# Side-chain changes in a minibinder against precorrin-2 dehydrogenase

The target is precorrin-2 dehydrogenase from Arcobacter.

Target sequence: MNAFPISLNLKNRKILVVGAGKIATNKIKKLLNFTNDIVVLAPTISCVIKGFYIKTLEKEYEKKDIEGFNIVIACVDDINLQKEIYQHTRDKNILYTCSDVLELCDFTFTSMLKKDDLIISISTNGTSPSFSKELKNYLENIIPNSVGDFLKEMKTLRNTLPKGKSRMELLKKKSKDFIENWK

Starting binder sequence: SEDDPDEIFKKTIKDKKGQPVDVIIWRNVDEYFSNYSLLVRSKGKDGKESAKMKMISKKEAEEVMKKLN

In silico complex, binder last:
């Protein structure tokens, strides 16, 4: 897989999650930090997922169910079903990912740290998920939770000060000073 | 706790208007993720649902649990 790091804009993108087990639940919790435009489809859907106040469809998967979605995430144990959904998404404007067949994935989830507007995605190109996890934990510990408030201040300064070299130097200095205080 | 063993905290509190608000924390662990999730949700008298999910640190999770206990 030739994974290129991007920030996917989820605005106006409808997401279908097929499956409602542990893997699905964890991915939905991550997605909910960014969007509520999520439909979960599975024969049985837990009170945990229903408690997220997102749309659910209690049914078996059918080919027509992907219609109107831009992103399809297969979180089912059945590898044949993962391949079937893959085929249904081809030649449509749909990004597909599944849990067990990497070669069928148009994208993958990464280890992620999110502190308000600061987002850090960590990938080792599949070589070491454990290293990615530990690096995320390390960065989470050293980056102060005040980074969100700092970024809001930086946005305010950019929006209210005259564009030019003086603003650029001020913002650079403030960013450098903020980062140098990380322990 | 029924279908999610990763739930480590759940408490219902009241907002300024006396409406029940659920506060739920999970510690999620899988191959690619080890993190904490905070859900704050409510259902108003008119049935209007509000839910906000936030990824949080371990320290933030501990602070929330301490404040609400």
């Amino acid at each position: 897989m030739n994974a290129f790091p991007i920030s996917l804009n989820l605005k106006n993108r409808k997401i279908l999650v097929v499956g409602a087990g542990k893997i699905a639940t964890n991915k939905i919790k991550k997605l909910l930090n960014f969007t509520n435009d999520i439909v979960v489809l599975a024969p049985t859907i837990s009170c945990v997922i229903k408690g997220f106040y997102i749309k659910t469809l209690e049914k078996e998967y059918e080919k027509k169910d992907i219609e109107g979605f831009n992103i399809v995430i297969a979180c089912v144990d059945d590898i044949n079903l993962q391949k079937e959904i893959y085929q249904h998404t081809r030649d449509k404007n749909i990004l597909y990912t599944c849990s067990d067949v990497l070669e069928l994935c148009d994208f993958t989830f990464t280890s992620m740290l999110k502190k308000d507007d600061l987002i850090i995605s960590i990938s080792t190109n599949g070589t070491s998920p454990s290293f990615s996890k530990e690096l995320k934990n390390y960065l989470e510990n050293i980056i102060p939770n005040s980074v969100g408030d700092f970024l809001k201040e930086m946005k305010t300064l950019r929006n209210t000060l005259p564009k030019g070299k003086s603003r650029m130097e001020l913002l650079k200095k403030k960013s450098k000073d903020f980062i140098e205080n990380w322990k | 706790s029924e279908d999610d063993p990763d739930e480590i905290f759940k408490k219902t509190i009241k907002d300024k208007k006396g409406q029940p608000v659920d506060v739920i924390i999970w510690r999620n662990v899988d191959e690619y993720f080890s993190n904490y999730s905070l859900l704050v949700r409510s259902k108003g008298k008119d049935g209007k649902e509000s839910a906000k999910m936030k990824m949080i640190s371990k320290k933030e999770a501990e602070e929330v649990m301490k404040k609400l206990n």

None of these binders has been made or assayed, and all structures and binding effects are computed predictions.

## 1. S34N

The starting design is the first reference. Its S34, on strand 3, rests against target K133 and makes a backbone hydrogen bond to target K136. Changing it to asparagine is predicted to be tolerated, and the reference stays. N34 keeps the same contacts, probably because a backbone bond depends little on which small polar side chain is attached.

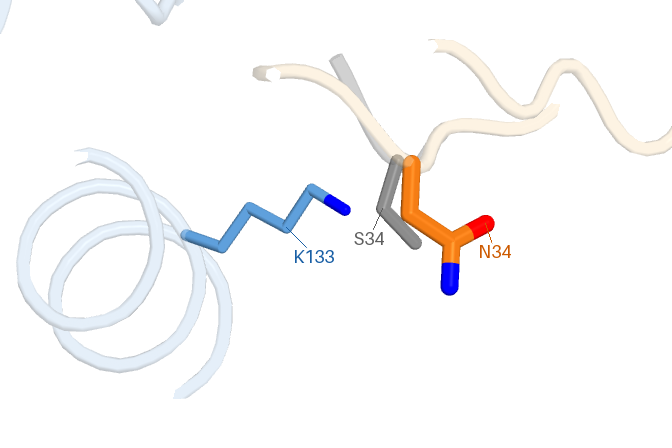
S34N beside target K133, with the old side chain gray, the new one orange and target residues blue. Each close-up shows one of several predicted models, with close polar atoms joined by dashes; the text goes by what most predictions agree on, which may be fewer bonds.

## 2. K54R

Binder K54, on strand 4, only grazes target N33 and D116. With arginine here, the modelled interface is essentially unchanged, so the change is not kept. R54 brushes target N33 alone; exchanging positive side chains at such a loose contact appears to matter little.

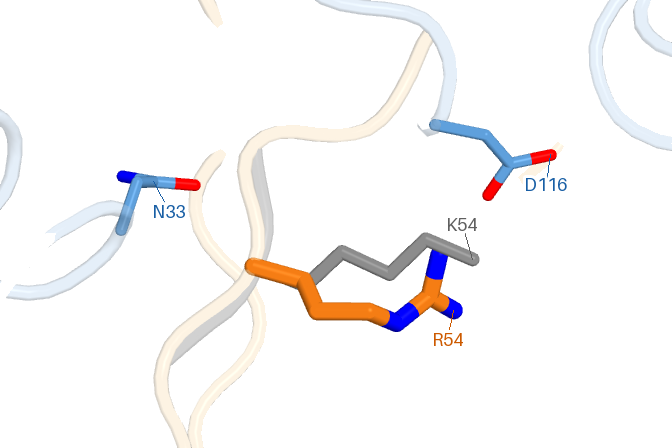
K54R with target N33 and D116.

## 3. E60R

E60, in the binder's helix, lies against target N145. Reversing its charge brings a predicted loss, and glutamate stays. R60 finds no lasting partner on the target, so the lost contact may account for the cost.

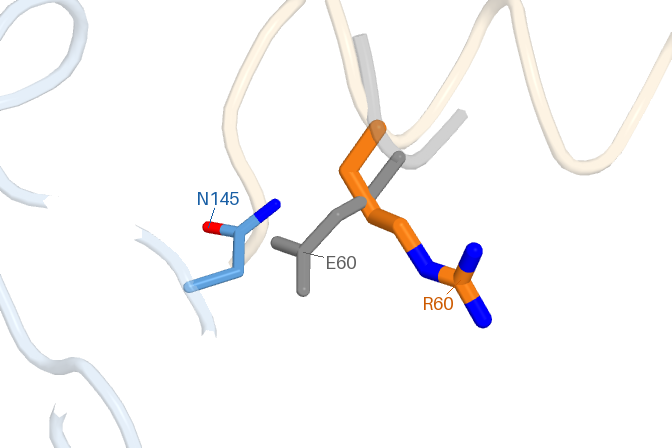
E60R with target N145.

## 4. I56P

Binder I56, on strand 4, makes marginal contact with target E140. Proline is predicted to be tolerated, leaving the reference as it is. P56 skims the same residue. Proline often disrupts strands because it lacks a backbone NH, but this position near the strand's end seems able to accommodate it.

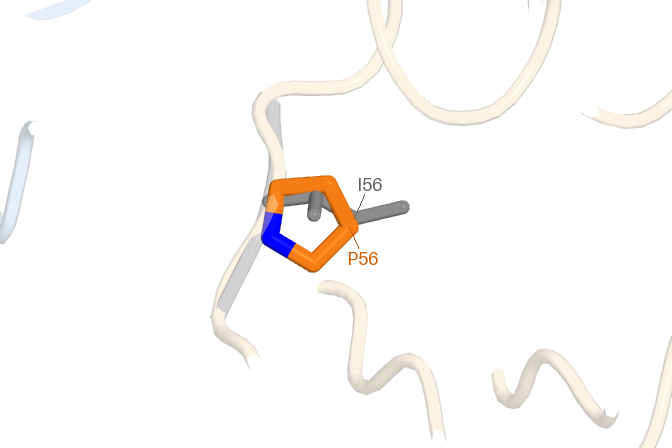
I56P, with no target residue near enough to be drawn.

## 5. E31A

E31 sits in a binder loop, against target P129. When it is shortened to alanine, the modelled interface deteriorates sharply, and the change is dropped. A31 only brushes target S111, K133 and K136, while binder F33 gains contact with target M112. Alanine may be too short to cover the proline, and it also removes a negative charge near target lysines.

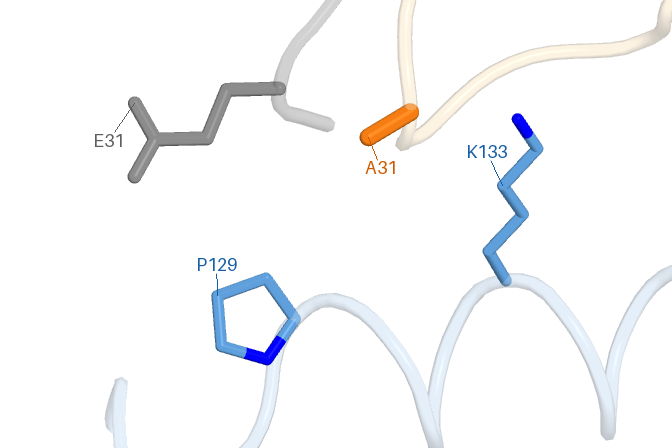
E31A with target P129 and K133.

## 6. W26L

Binder W26, on strand 2, lies against target K29 and F52. Leucine produces a large predicted loss, so tryptophan stays. The candidate has no reliably modelled binding position, which leaves its contacts unknown. A plausible explanation is that the broad indole ring covers the lysine's hydrocarbon stem and the phenyl ring in a way leucine cannot.

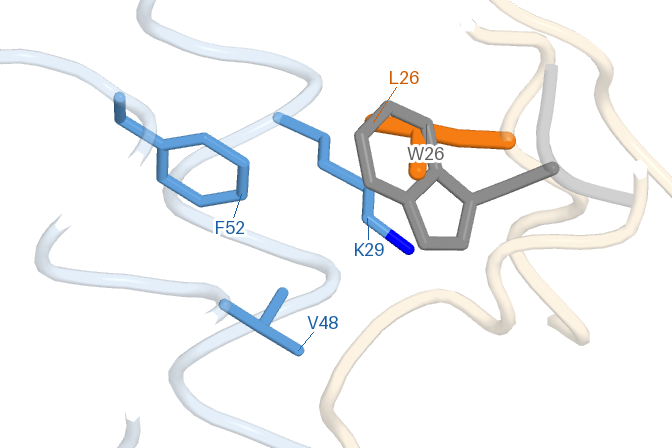
W26L overlaid on the reference pose, with target K29, V48 and F52.

## 7. R41K

From strand 3, binder R41 hydrogen-bonds to the backbone of target G51 and presses against G51 and Y53. Lysine is predicted to be severely damaging and is not kept. This candidate cannot be placed on the target with confidence. Since the charge is preserved, the likely need is for arginine's reach and its flat guanidinium group, which can donate hydrogen bonds while lying against a ring.

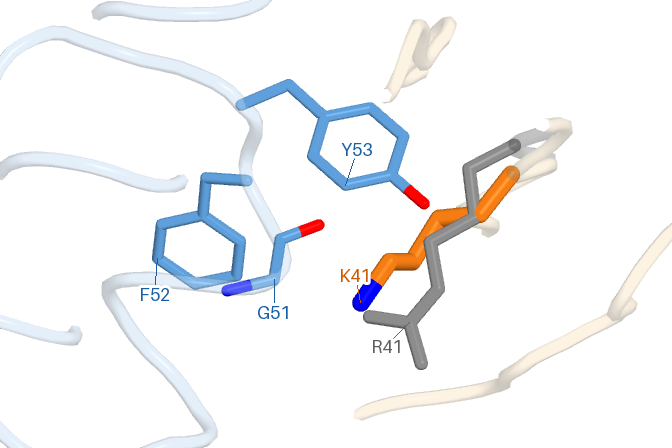
R41K overlaid on the reference pose, with target G51, F52 and Y53.

## 8. D30R

Binder D30, on strand 2, hydrogen-bonds to target N26 and, through a backbone bond, to target K133. Arginine here causes a large predicted loss, and aspartate remains. No dependable arrangement of the complex emerges. A long positive side chain probably suits this lysine-rich surface poorly, though size and charge cannot be separated here.

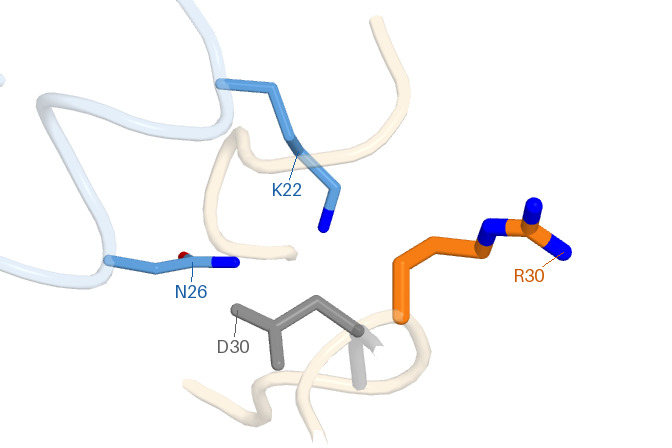
D30R overlaid on the reference pose, with target K22 and N26.

## 9. E49Q

Binder E49, on strand 4, rests on target Y53. Neutralizing it to glutamine is predicted to be tolerated, and the reference holds. Q49 keeps that contact, suggesting the charge is dispensable. Elsewhere, binder W26 gains contact with target V48, and binder D4 loses its salt bridge to target K29.

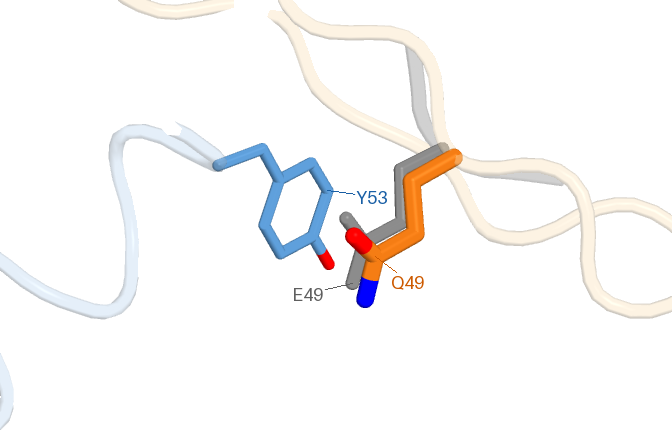
E49Q with target Y53.

## 10. S50F

Binder S50, also on strand 4, scarcely reaches target Y53. With phenylalanine, the modelled interface deteriorates, so serine stays. F50 is just as marginal against the tyrosine, and the contacts do not explain the loss.

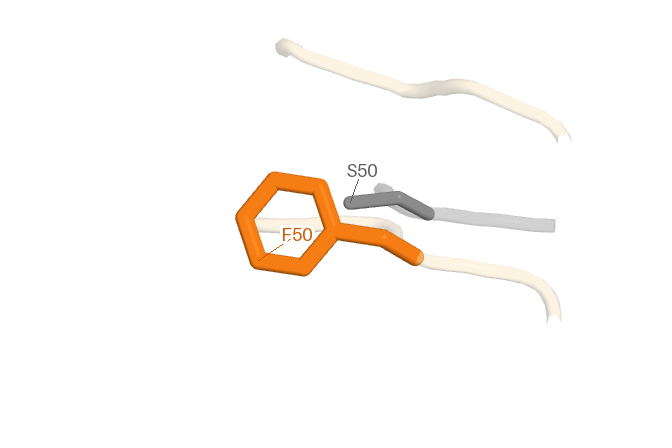
S50F, with no target residue near enough to be drawn.

## 11. E49R

This candidate reverses the charge of binder E49, which lies on target Y53. The predicted effect is neutral, and glutamate is retained. R49 meets the same ring. Negative, neutral and positive residues all serve, so the contact probably relies on the hydrocarbon stem they share.

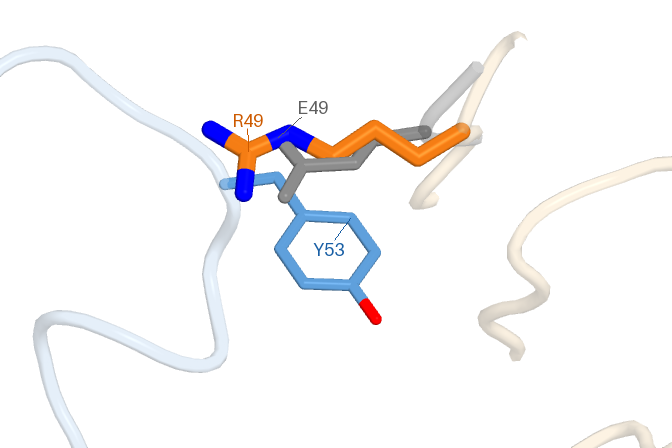
E49R with target Y53.

## 12. F33D

Binder F33, on strand 3, sits against target K30 and T110. Aspartate is predicted to be advantageous, and this candidate becomes the reference. D33 contacts target K30 and S111 and forms salt bridges with target K30 and K136. A carboxylate likely suits the space between these lysines better than a nonpolar ring. Binder W26 also picks up target V48, while the salt bridge from binder D4 to target K29 disappears.

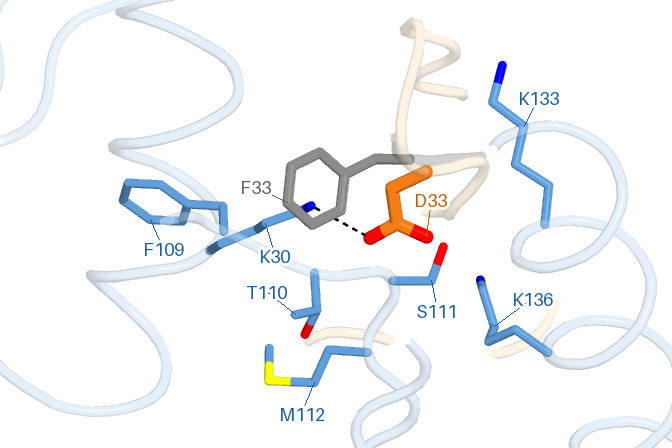
F33D with target K30, F109, T110, S111, M112, K133 and K136.

## 13. D33N

Binder D33, salt-bridged to target K30 and K136, becomes asparagine, which has a similar shape but no charge. The result is a predicted loss, and the reference keeps aspartate. The new side chain still touches target K30 and hydrogen-bonds to the backbone of target M112, but the position's salt bridges are gone. Binder D30 now pairs with target K30, while binder W26 and E60 lose target V48 and N145, respectively. The comparison points to negative charge as the useful feature at binder position 33.

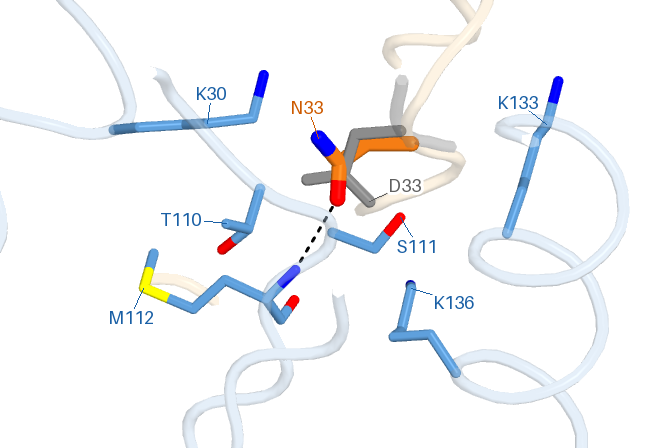
D33N with target K30, T110, S111, M112, K133 and K136.

## 14. N35W

Binder N35, on strand 3, only brushes target K30 and K136. With tryptophan, the modelled interface improves, making this the new reference, with F33D carried along. W35 settles against target N26 and K30, and its large ring probably covers surface that asparagine could not. Binder Y32 gains contact with target F109, T110 and S111, which may contribute, although binder W26 loses target V48.

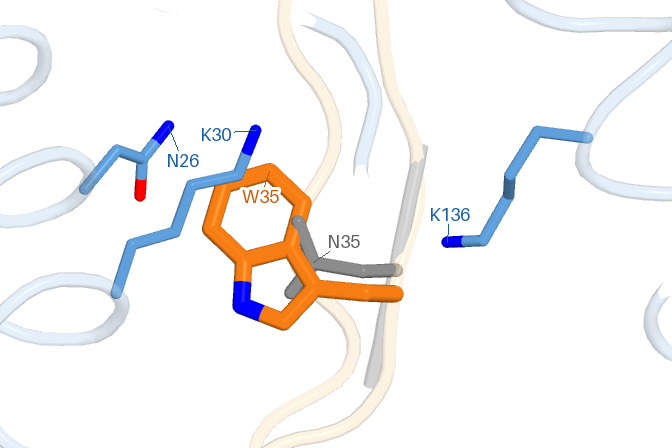
N35W with target N26, K30 and K136.

## 15. R41Y

Binder R41, which bonds to the backbone of target G51 and lies against target Y53, becomes tyrosine. This is predicted to be severely damaging, and the reference stands. Y41 holds no consistent target contact, and binder Y32, E49 and E60 lose target S111, Y53 and N145, respectively. Neither a ring nor lysine's charge replaces arginine, which supports a specific role for the guanidinium group.

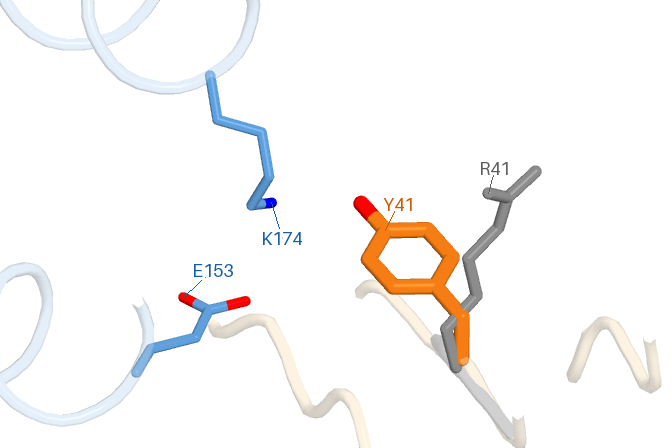
R41Y with the reference binder overlaid on the candidate's pose, showing target E153 and K174.

## The resulting design

The best design is F33D+N35W, a large predicted gain over the start, with a confidently modelled interface.

Final binder sequence: SEDDPDEIFKKTIKDKKGQPVDVIIWRNVDEYDSWYSLLVRSKGKDGKESAKMKMISKKEAEEVMKKLN

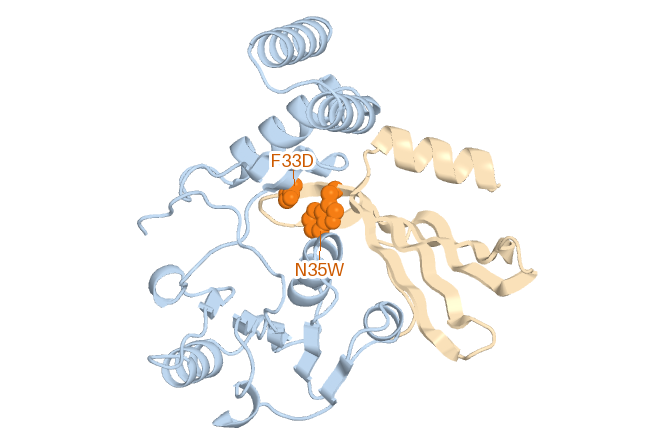
The whole final complex, with the target pale blue, the binder pale orange and the F33D+N35W side chains as orange spheres.

## What this target wants

The predictions favor a binder that meets the target's lysines with both negative charge and broad rings. That means aspartate at binder position 33, between target K30 and K136, tryptophan at 35, against target N26 and K30, and tryptophan at 26, against target K29 and F52. At binder position 41, they favor arginine, bonded to the backbone of target G51.

Binder D30, E31 and E60 are also worth keeping, although E31 makes no clear contact in the final model. Binder positions 34, 49, 54 and 56 are predicted to tolerate the changes tried.

The predictions disfavor arginine at binder position 30 or 60, shrinking W26 or E31, neutralizing D33, phenylalanine at 50, and lysine or tyrosine at 41.